# Nanobody variants against a Mycobacteriales glutaredoxin domain-containing protein

The starting design was a nanobody (VHH) modelled against two helices and an adjoining loop of a glutaredoxin domain-containing protein from Mycobacteriales. All structures here were predicted, and each effect reflects a computed assessment of the interface, not a measurement.

Target sequence, possibly one domain of the protein: MTITLYTQPGCGGCIFAAKDLRRTGVPFTERNVRADEAAAETVQRLYQEHRDPGVVPETPVIVIDGQVFFGAVELHAYLRELGRESAA

Starting design, numbered sequentially rather than by an antibody scheme: QVQLQESGGGLVQPGGSLRLSCAASGFPFDLYAMSWVRQAPGEGREWVSSINLLGRPTYYADSVKGRFTIARDNVKNTLYLLMDSLKSDDTAVYYCARHDGGEDDTSFDYWGQGTQVTVSS

The predicted pose of the binder on its target:
Amino acid sequence: MTITLYTQPGCGGCIFAAKDLRRTGVPFTERNVRADEAAAETVQRLYQEHRDPGVVPETPVIVIDGQVFFGAVELHAYLRELGRESAA
Amino acid sequence: QVQLQESGGGLVQPGGSLRLSCAASGFPFDLYAMSWVRQAPGEGREWVSSINLLGRPTYYADSVKGRFTIARDNVKNTLYLLMDSLKSDDTAVYYCARHDGGEDDTSFDYWGQGTQVTVSS
Repeated sequence: MTITLYTQPGCGGCIFAAKDLRRTGVPFTERNVRADEAAAETVQRLYQEHRDPGVVPETPVIVIDGQVFFGAVELHAYLRELGRESAA
Repeated sequence: QVQLQESGGGLVQPGGSLRLSCAASGFPFDLYAMSWVRQAPGEGREWVSSINLLGRPTYYADSVKGRFTIARDNVKNTLYLLMDSLKSDDTAVYYCARHDGGEDDTSFDYWGQGTQVTVSS
């Protein structure tokens, strides 16, 4: 399982997403889009590929094994499903 | 009301084995990384082992690698520590701990009451 969390400074949702991932213990890599231009380009590309034209890219964006999550709420919903599936 | 209750401790001879259990309730156990932490008399707390929500990977302190095995049962909401080849240095109170998502991966918000393990001849 490979997890990348795309963040920027001052992003409240990024704080919640990082805490959610750390609480579960799954390893992840954080990429700051303000410090890493390739990360910023990746976030823009992911919005372009997955969201309607004109939607302004925001952080956090989370990529888990090629699946893309936009925002901390989508991530949390996925982590709940992951936990439920491991209990089944 | 988060509850963590350890059991399975006792008196054992060197080279012996024990299985510790930690019954969890009051929270979605299957969303949390869990750890075992021990405290010997007169010592600070020492991290022993951790396991993520999926049951893999598992992590061990160097002092217990190859002798201890952490496991979880997300159906029964129970954390386990299988302890083999016990030594006198393993004598301690063993605590089950829940990860809180802090930046330090040894940051815990709830602890059990502990179970005593005593290794002596």

The binder gripped the end of one target helix through backbone hydrogen bonds: A33 in CDR1 to target R23, L53 in CDR2 to T24, and G101 and G102 in CDR3 to R22. Beside these, binder Y32 rested on target R23 and binder N52 on G25, in the following loop. Along the second helix, binder D30 met target G83, L31 met L79 and R80, and L54 lay against L82 as well as the N-terminal M1. The binder's framework residues N74 and V75 reached target A87. Each candidate was compared with the reference, meaning the best design up to that point.

1. D100S replaced a CDR3 aspartate that only grazed target K19 and R23. The ranking was essentially unchanged, and the starting design remained the reference. Serine made the same marginal contacts, while binder E103 gained a salt bridge with target R22 and binder G102 lost its hydrogen bond to that arginine. The charge at position 100 apparently contributed little despite its basic neighbours, though the gain and loss nearby may also have offset each other.

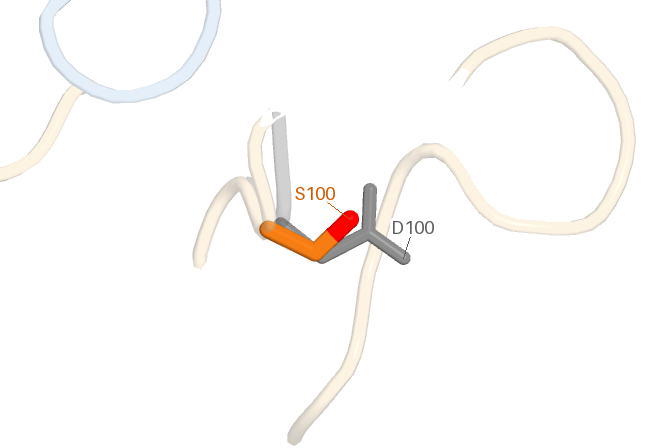
D100S is shown with the old side chain in gray and the new one in orange; target residues, blue in close-ups, are too distant to be drawn here. The close-ups each come from a single predicted structure, whose polar contacts are dashed; only those that persist from model to model count as bonds in the text.

2. N52Y put a large aromatic ring in place of the CDR2 asparagine that lay against target G25. The candidate ranked far worse and could not be placed reliably on the target. Glycine has no side chain, so the binder approached the target's backbone directly here, probably leaving too little room for tyrosine.

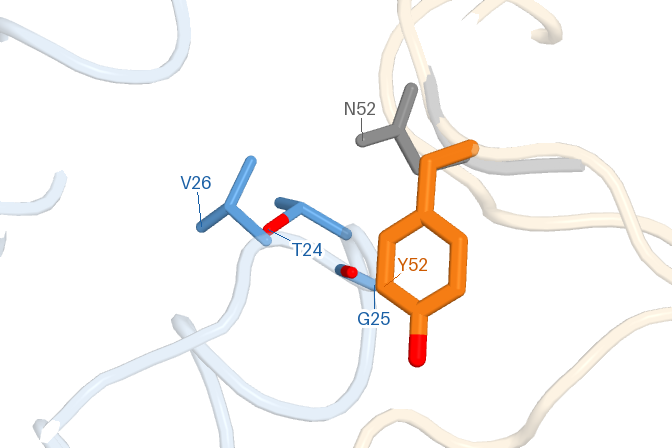
N52Y is laid onto the reference pose beside target T24, G25 and V26.

3. L31E introduced a negative charge where the CDR1 leucine touched target L79 and R80. The modelled interaction got weaker, with no dependable pose to inspect. Pairing glutamate with R80 might look attractive, but losing nonpolar contact and partly burying a charge may have cost more than any pairing returned.

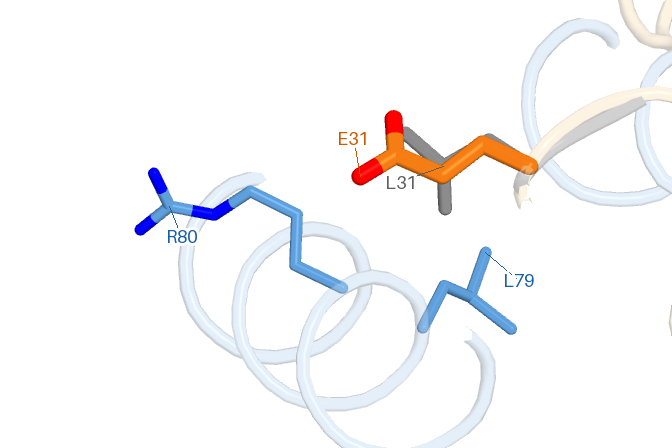
L31E is overlaid on the reference pose with target L79 and R80.

4. L53N exchanged the CDR2 leucine for a polar residue of similar size. The leucine had rested on target T24 and shared a backbone hydrogen bond with it. This candidate ranked lower, and its placement was uncertain. Either residue can supply the same backbone bond, so the likelier cause was an amide facing nonpolar surroundings.

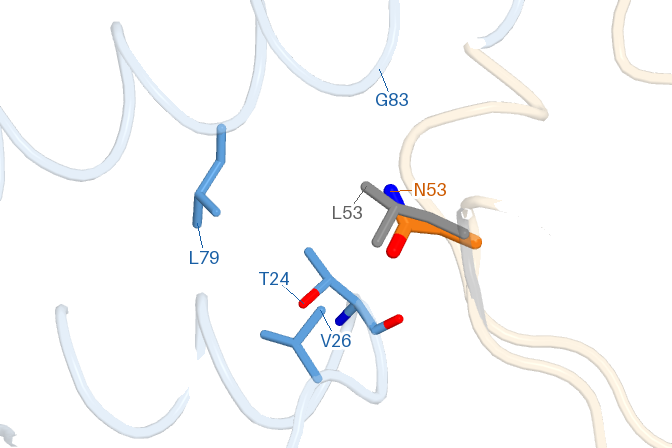
L53N is superimposed on the reference pose among target T24, V26, L79 and G83.

5. L53F placed an aromatic side chain at the same position, where leucine's contact had been with target T24. It ranked far better and became the reference. Phenylalanine kept both the backbone bond and the packing at T24, and also reached target V26, L79, L82 and G83. The ring appeared to fill a hydrophobic hollow between the two helices that leucine had left partly empty.

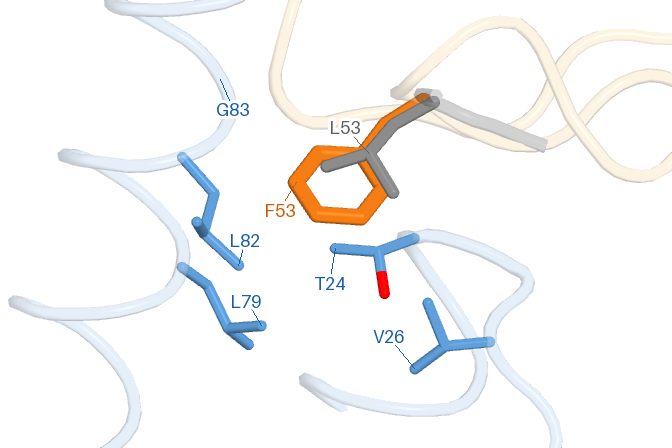
L53F is shown with target T24, V26, L79, L82 and G83.

6. E103Y, made on the reference now carrying F53, replaced a CDR3 glutamate at the edge of contact with target R22. The change was expected to hurt and was not kept. Tyrosine did settle against R22, so the contacts alone did not explain the result. One possibility is that glutamate's longer-range attraction to this basic stretch was worth more than the added packing.

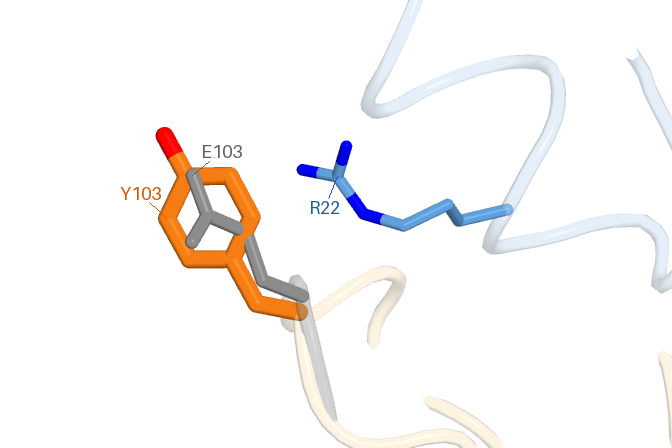
E103Y is shown next to target R22.

7. G101L added a branched side chain to a CDR3 glycine whose backbone hydrogen-bonded to target R22. The modelled interaction became much weaker, and no trustworthy pose emerged. Glycine permits close approaches and backbone angles that other residues resist, and leucine could have interfered with either.

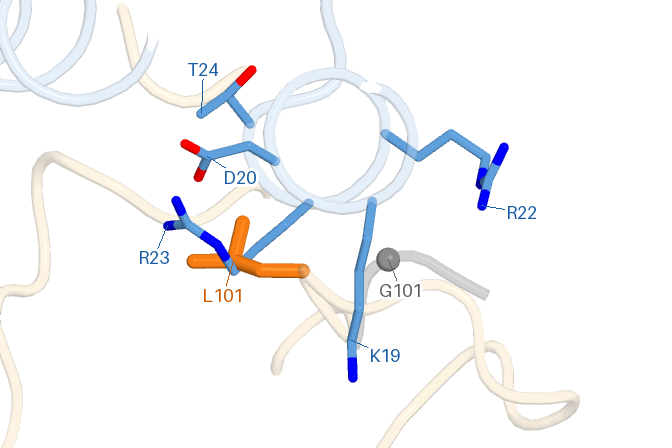
G101L is laid onto the reference pose near target K19, D20, R22, R23 and T24.

8. A33Q lengthened the small CDR1 residue that formed a backbone-to-backbone hydrogen bond with target R23. The candidate ranked worse. That bond survived, and glutamine added a contact with target G25, so no lost contact accounted for the drop. Fitting a longer polar side chain so near the target's backbone may have carried a cost in strain or displaced water.

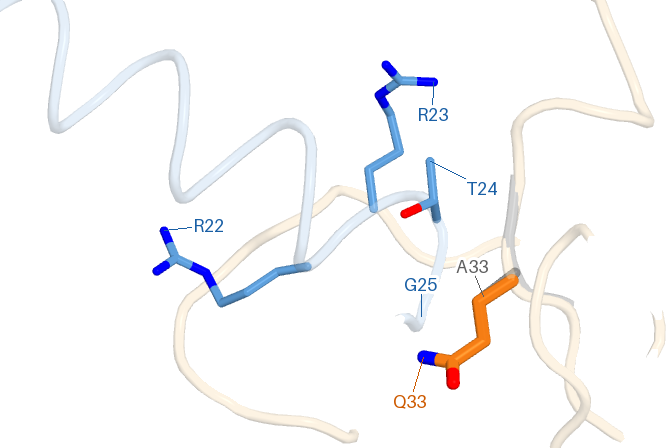
A33Q is shown with target R22, R23, T24 and G25.

9. A33Y put an aromatic ring on the same alanine, the backbone partner of target R23. It ranked far lower than the reference, and the prediction gave no settled arrangement. A rigid ring has fewer ways than glutamine to turn aside, and it plausibly kept the two backbones from meeting.

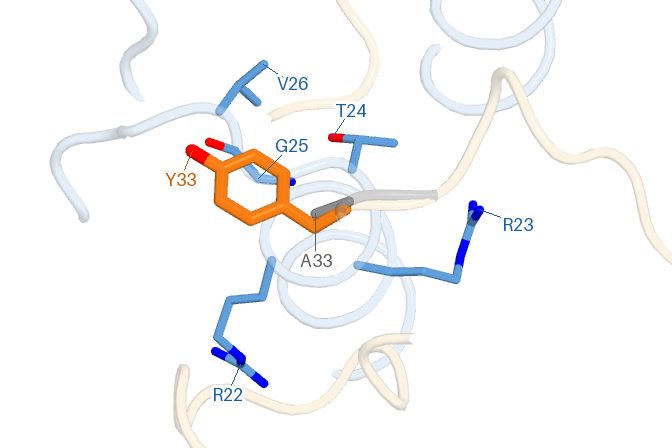
A33Y is overlaid on the reference pose alongside target R22 through V26.

10. F53Q substituted a flexible amide for the ring that contacted target T24, V26, L79, L82 and G83. The modelled interaction weakened sharply, leaving the binder's position in doubt. Together with L53N, this suggested that the hollow called for nonpolar bulk, which a polar side chain could not supply even with considerable reach.

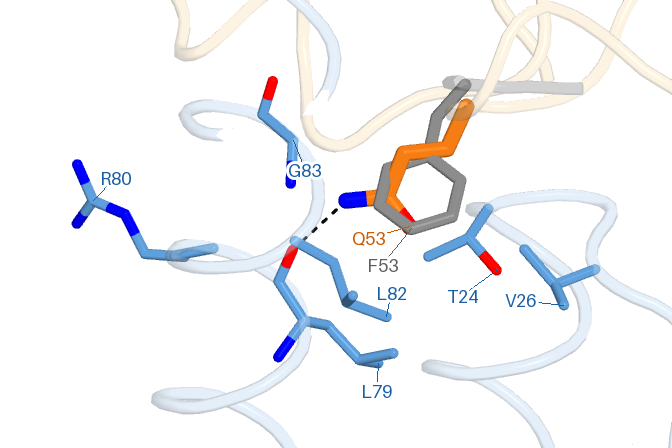
F53Q is shown with target T24, V26, L79, R80, L82 and G83.

11. A33N placed a shorter amide than glutamine on the alanine bonded to target R23. This candidate ranked far worse and yielded no reliable pose. Size alone could not explain why it fared worse than A33Q. Asparagine branches and carries its polar group closer to the backbone, where space was probably tightest. Alanine outranked all three replacements.

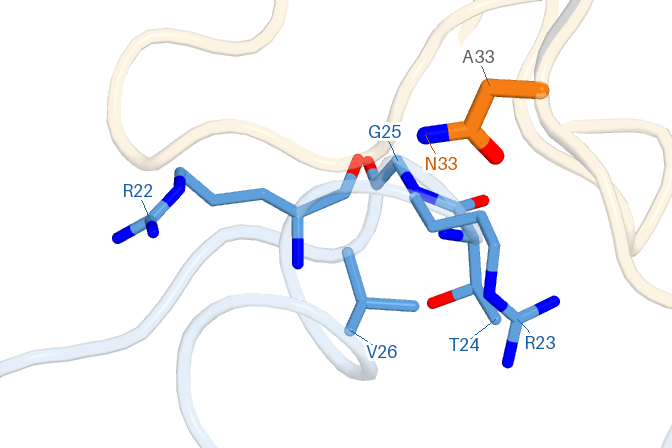
A33N is superimposed on the reference pose beside target R22 through V26.

12. P57N replaced a CDR2 proline that had no consistent contact with the target. The candidate ranked higher, and the reference now carried L53F/P57N. Asparagine lay against target P27, extending the interface along the loop after the first helix. The benefit may have come from that contact, from releasing proline's constraint on CDR2, or from both.

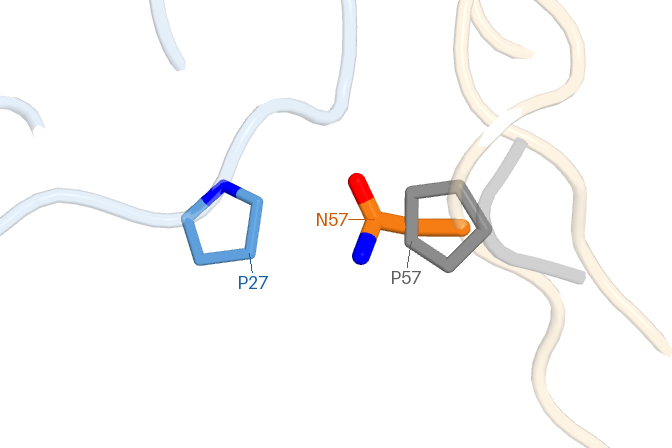
P57N is shown next to target P27.

13. G101E put an acidic side chain on the glycine whose backbone bonded to target R22. It ranked much lower, with a pose too uncertain to assign contacts. Target K19, R22 and R23 offered positive charge nearby, yet glutamate fared poorly, as leucine had. The shared problem was most likely the loss of glycine's compactness or flexibility.

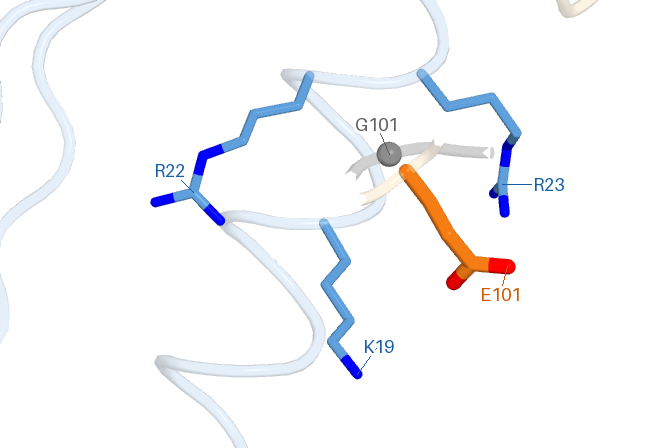
G101E is shown with target K19, R22 and R23.

14. L54V shortened the CDR2 leucine that, in the current reference, rested on target L82. The change was expected to hurt considerably. Valine touched target S86 and no longer met L82. Although both side chains are hydrophobic, valine probably lacked the reach for L82, and its branching next to the backbone may have disturbed the loop carrying binder F53.

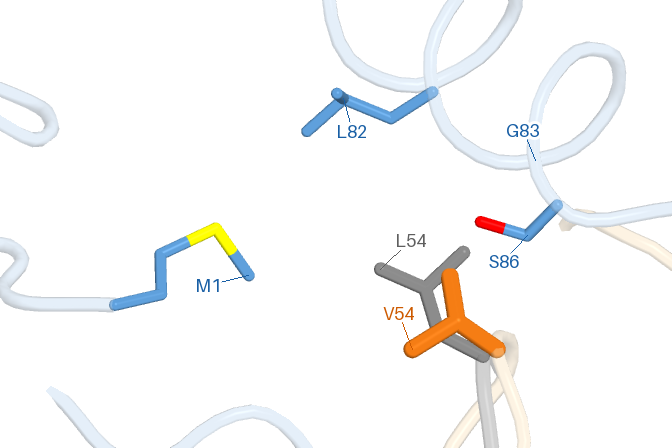
L54V is shown with target M1, L82, G83 and S86.

15. N52R placed a long, positively charged side chain where asparagine met target G25. The modelled interaction got far weaker. Arginine hydrogen-bonded to the G25 backbone and lay along target G25, V26 and P27, while binder L31 regained contact with target L79. However, binder F53 lost target G83, N57 lost P27, and G102 lost its bond to R22. Like tyrosine, arginine seemed too large for the site, making its own contacts at the expense of the surrounding fit.

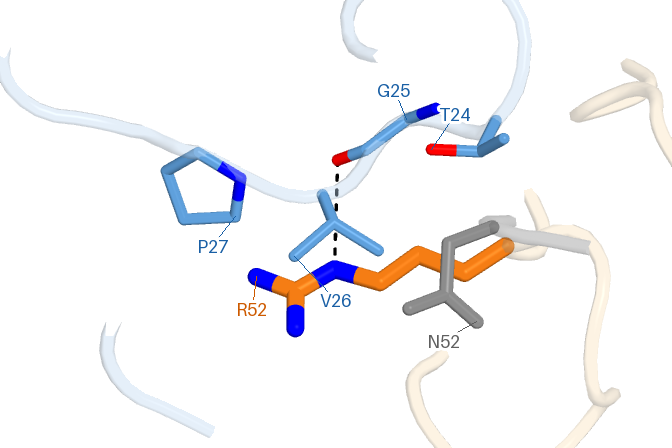
N52R is shown with target T24, G25, V26 and P27.

16. L31F enlarged the CDR1 leucine, which in the current reference touched only target R80. The candidate ranked better and became the reference. Phenylalanine contacted target R23 and T24 on one helix and H76, L79 and R80 on the other, and binder D30 gained a salt bridge with R80. The ring appeared to bridge the helices, and the poorer showing of L31E also fitted a preference for nonpolar surface here.

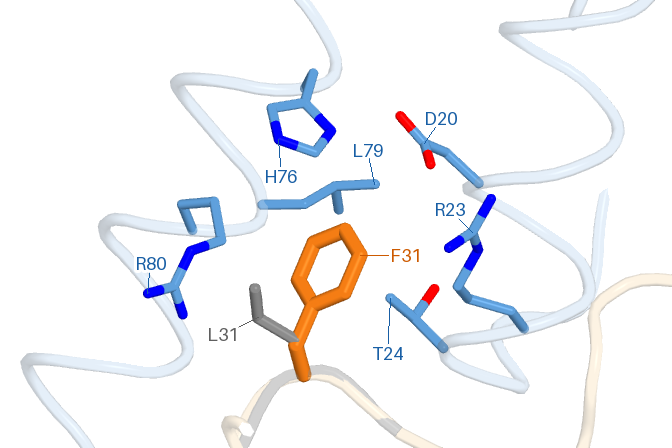
L31F is shown with target D20, R23, T24, H76, L79 and R80.

The best design overall carried L31F/L53F/P57N. It ranked far better than the starting design, and its interface was predicted with confidence. The original backbone hydrogen bonds all remained, and binder N74 also formed a hydrogen bond to target S86.

Final design: QVQLQESGGGLVQPGGSLRLSCAASGFPFDFYAMSWVRQAPGEGREWVSSINFLGRNTYYADSVKGRFTIARDNVKNTLYLLMDSLKSDDTAVYYCARHDGGEDDTSFDYWGQGTQVTVSS

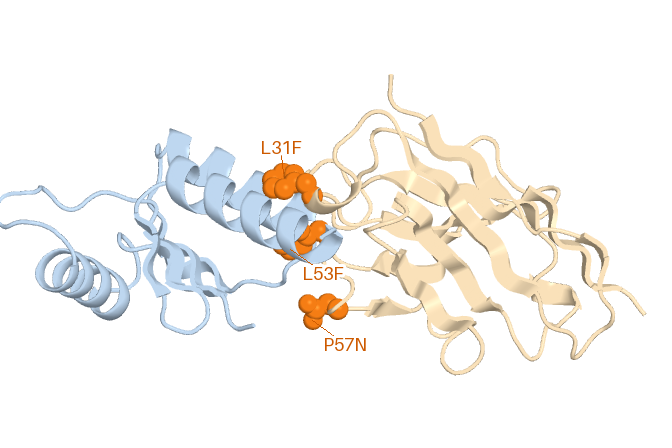
The whole final complex is shown with the target in pale blue, the binder in pale orange and the side chains of L31F/L53F/P57N as orange spheres.

Against this target, the predictions favored a binder that combined close backbone bonding to target R22, R23 and T24 with aromatic packing between the two helices. Phenylalanine at binder position 53 gave the largest gain, and phenylalanine at 31 added to it. Beside them, leucine was preferred over valine at 54, where it reached target L82, and asparagine over proline at 57, where it met target P27. Where the chains ran closest, the predictions favored the compact binder residues A33, N52 and G101. Acidic residues sat comfortably at the rim, with D30 paired to target R80 and E103 preferred over tyrosine, although D30 was never varied and D100 could become serine with little effect. The changes to avoid, by these predictions, were polar or charged replacements at 31 and 53, a shorter side chain at 54, and added bulk at 33, 52 or 101, even when it brought new contacts or a complementary charge.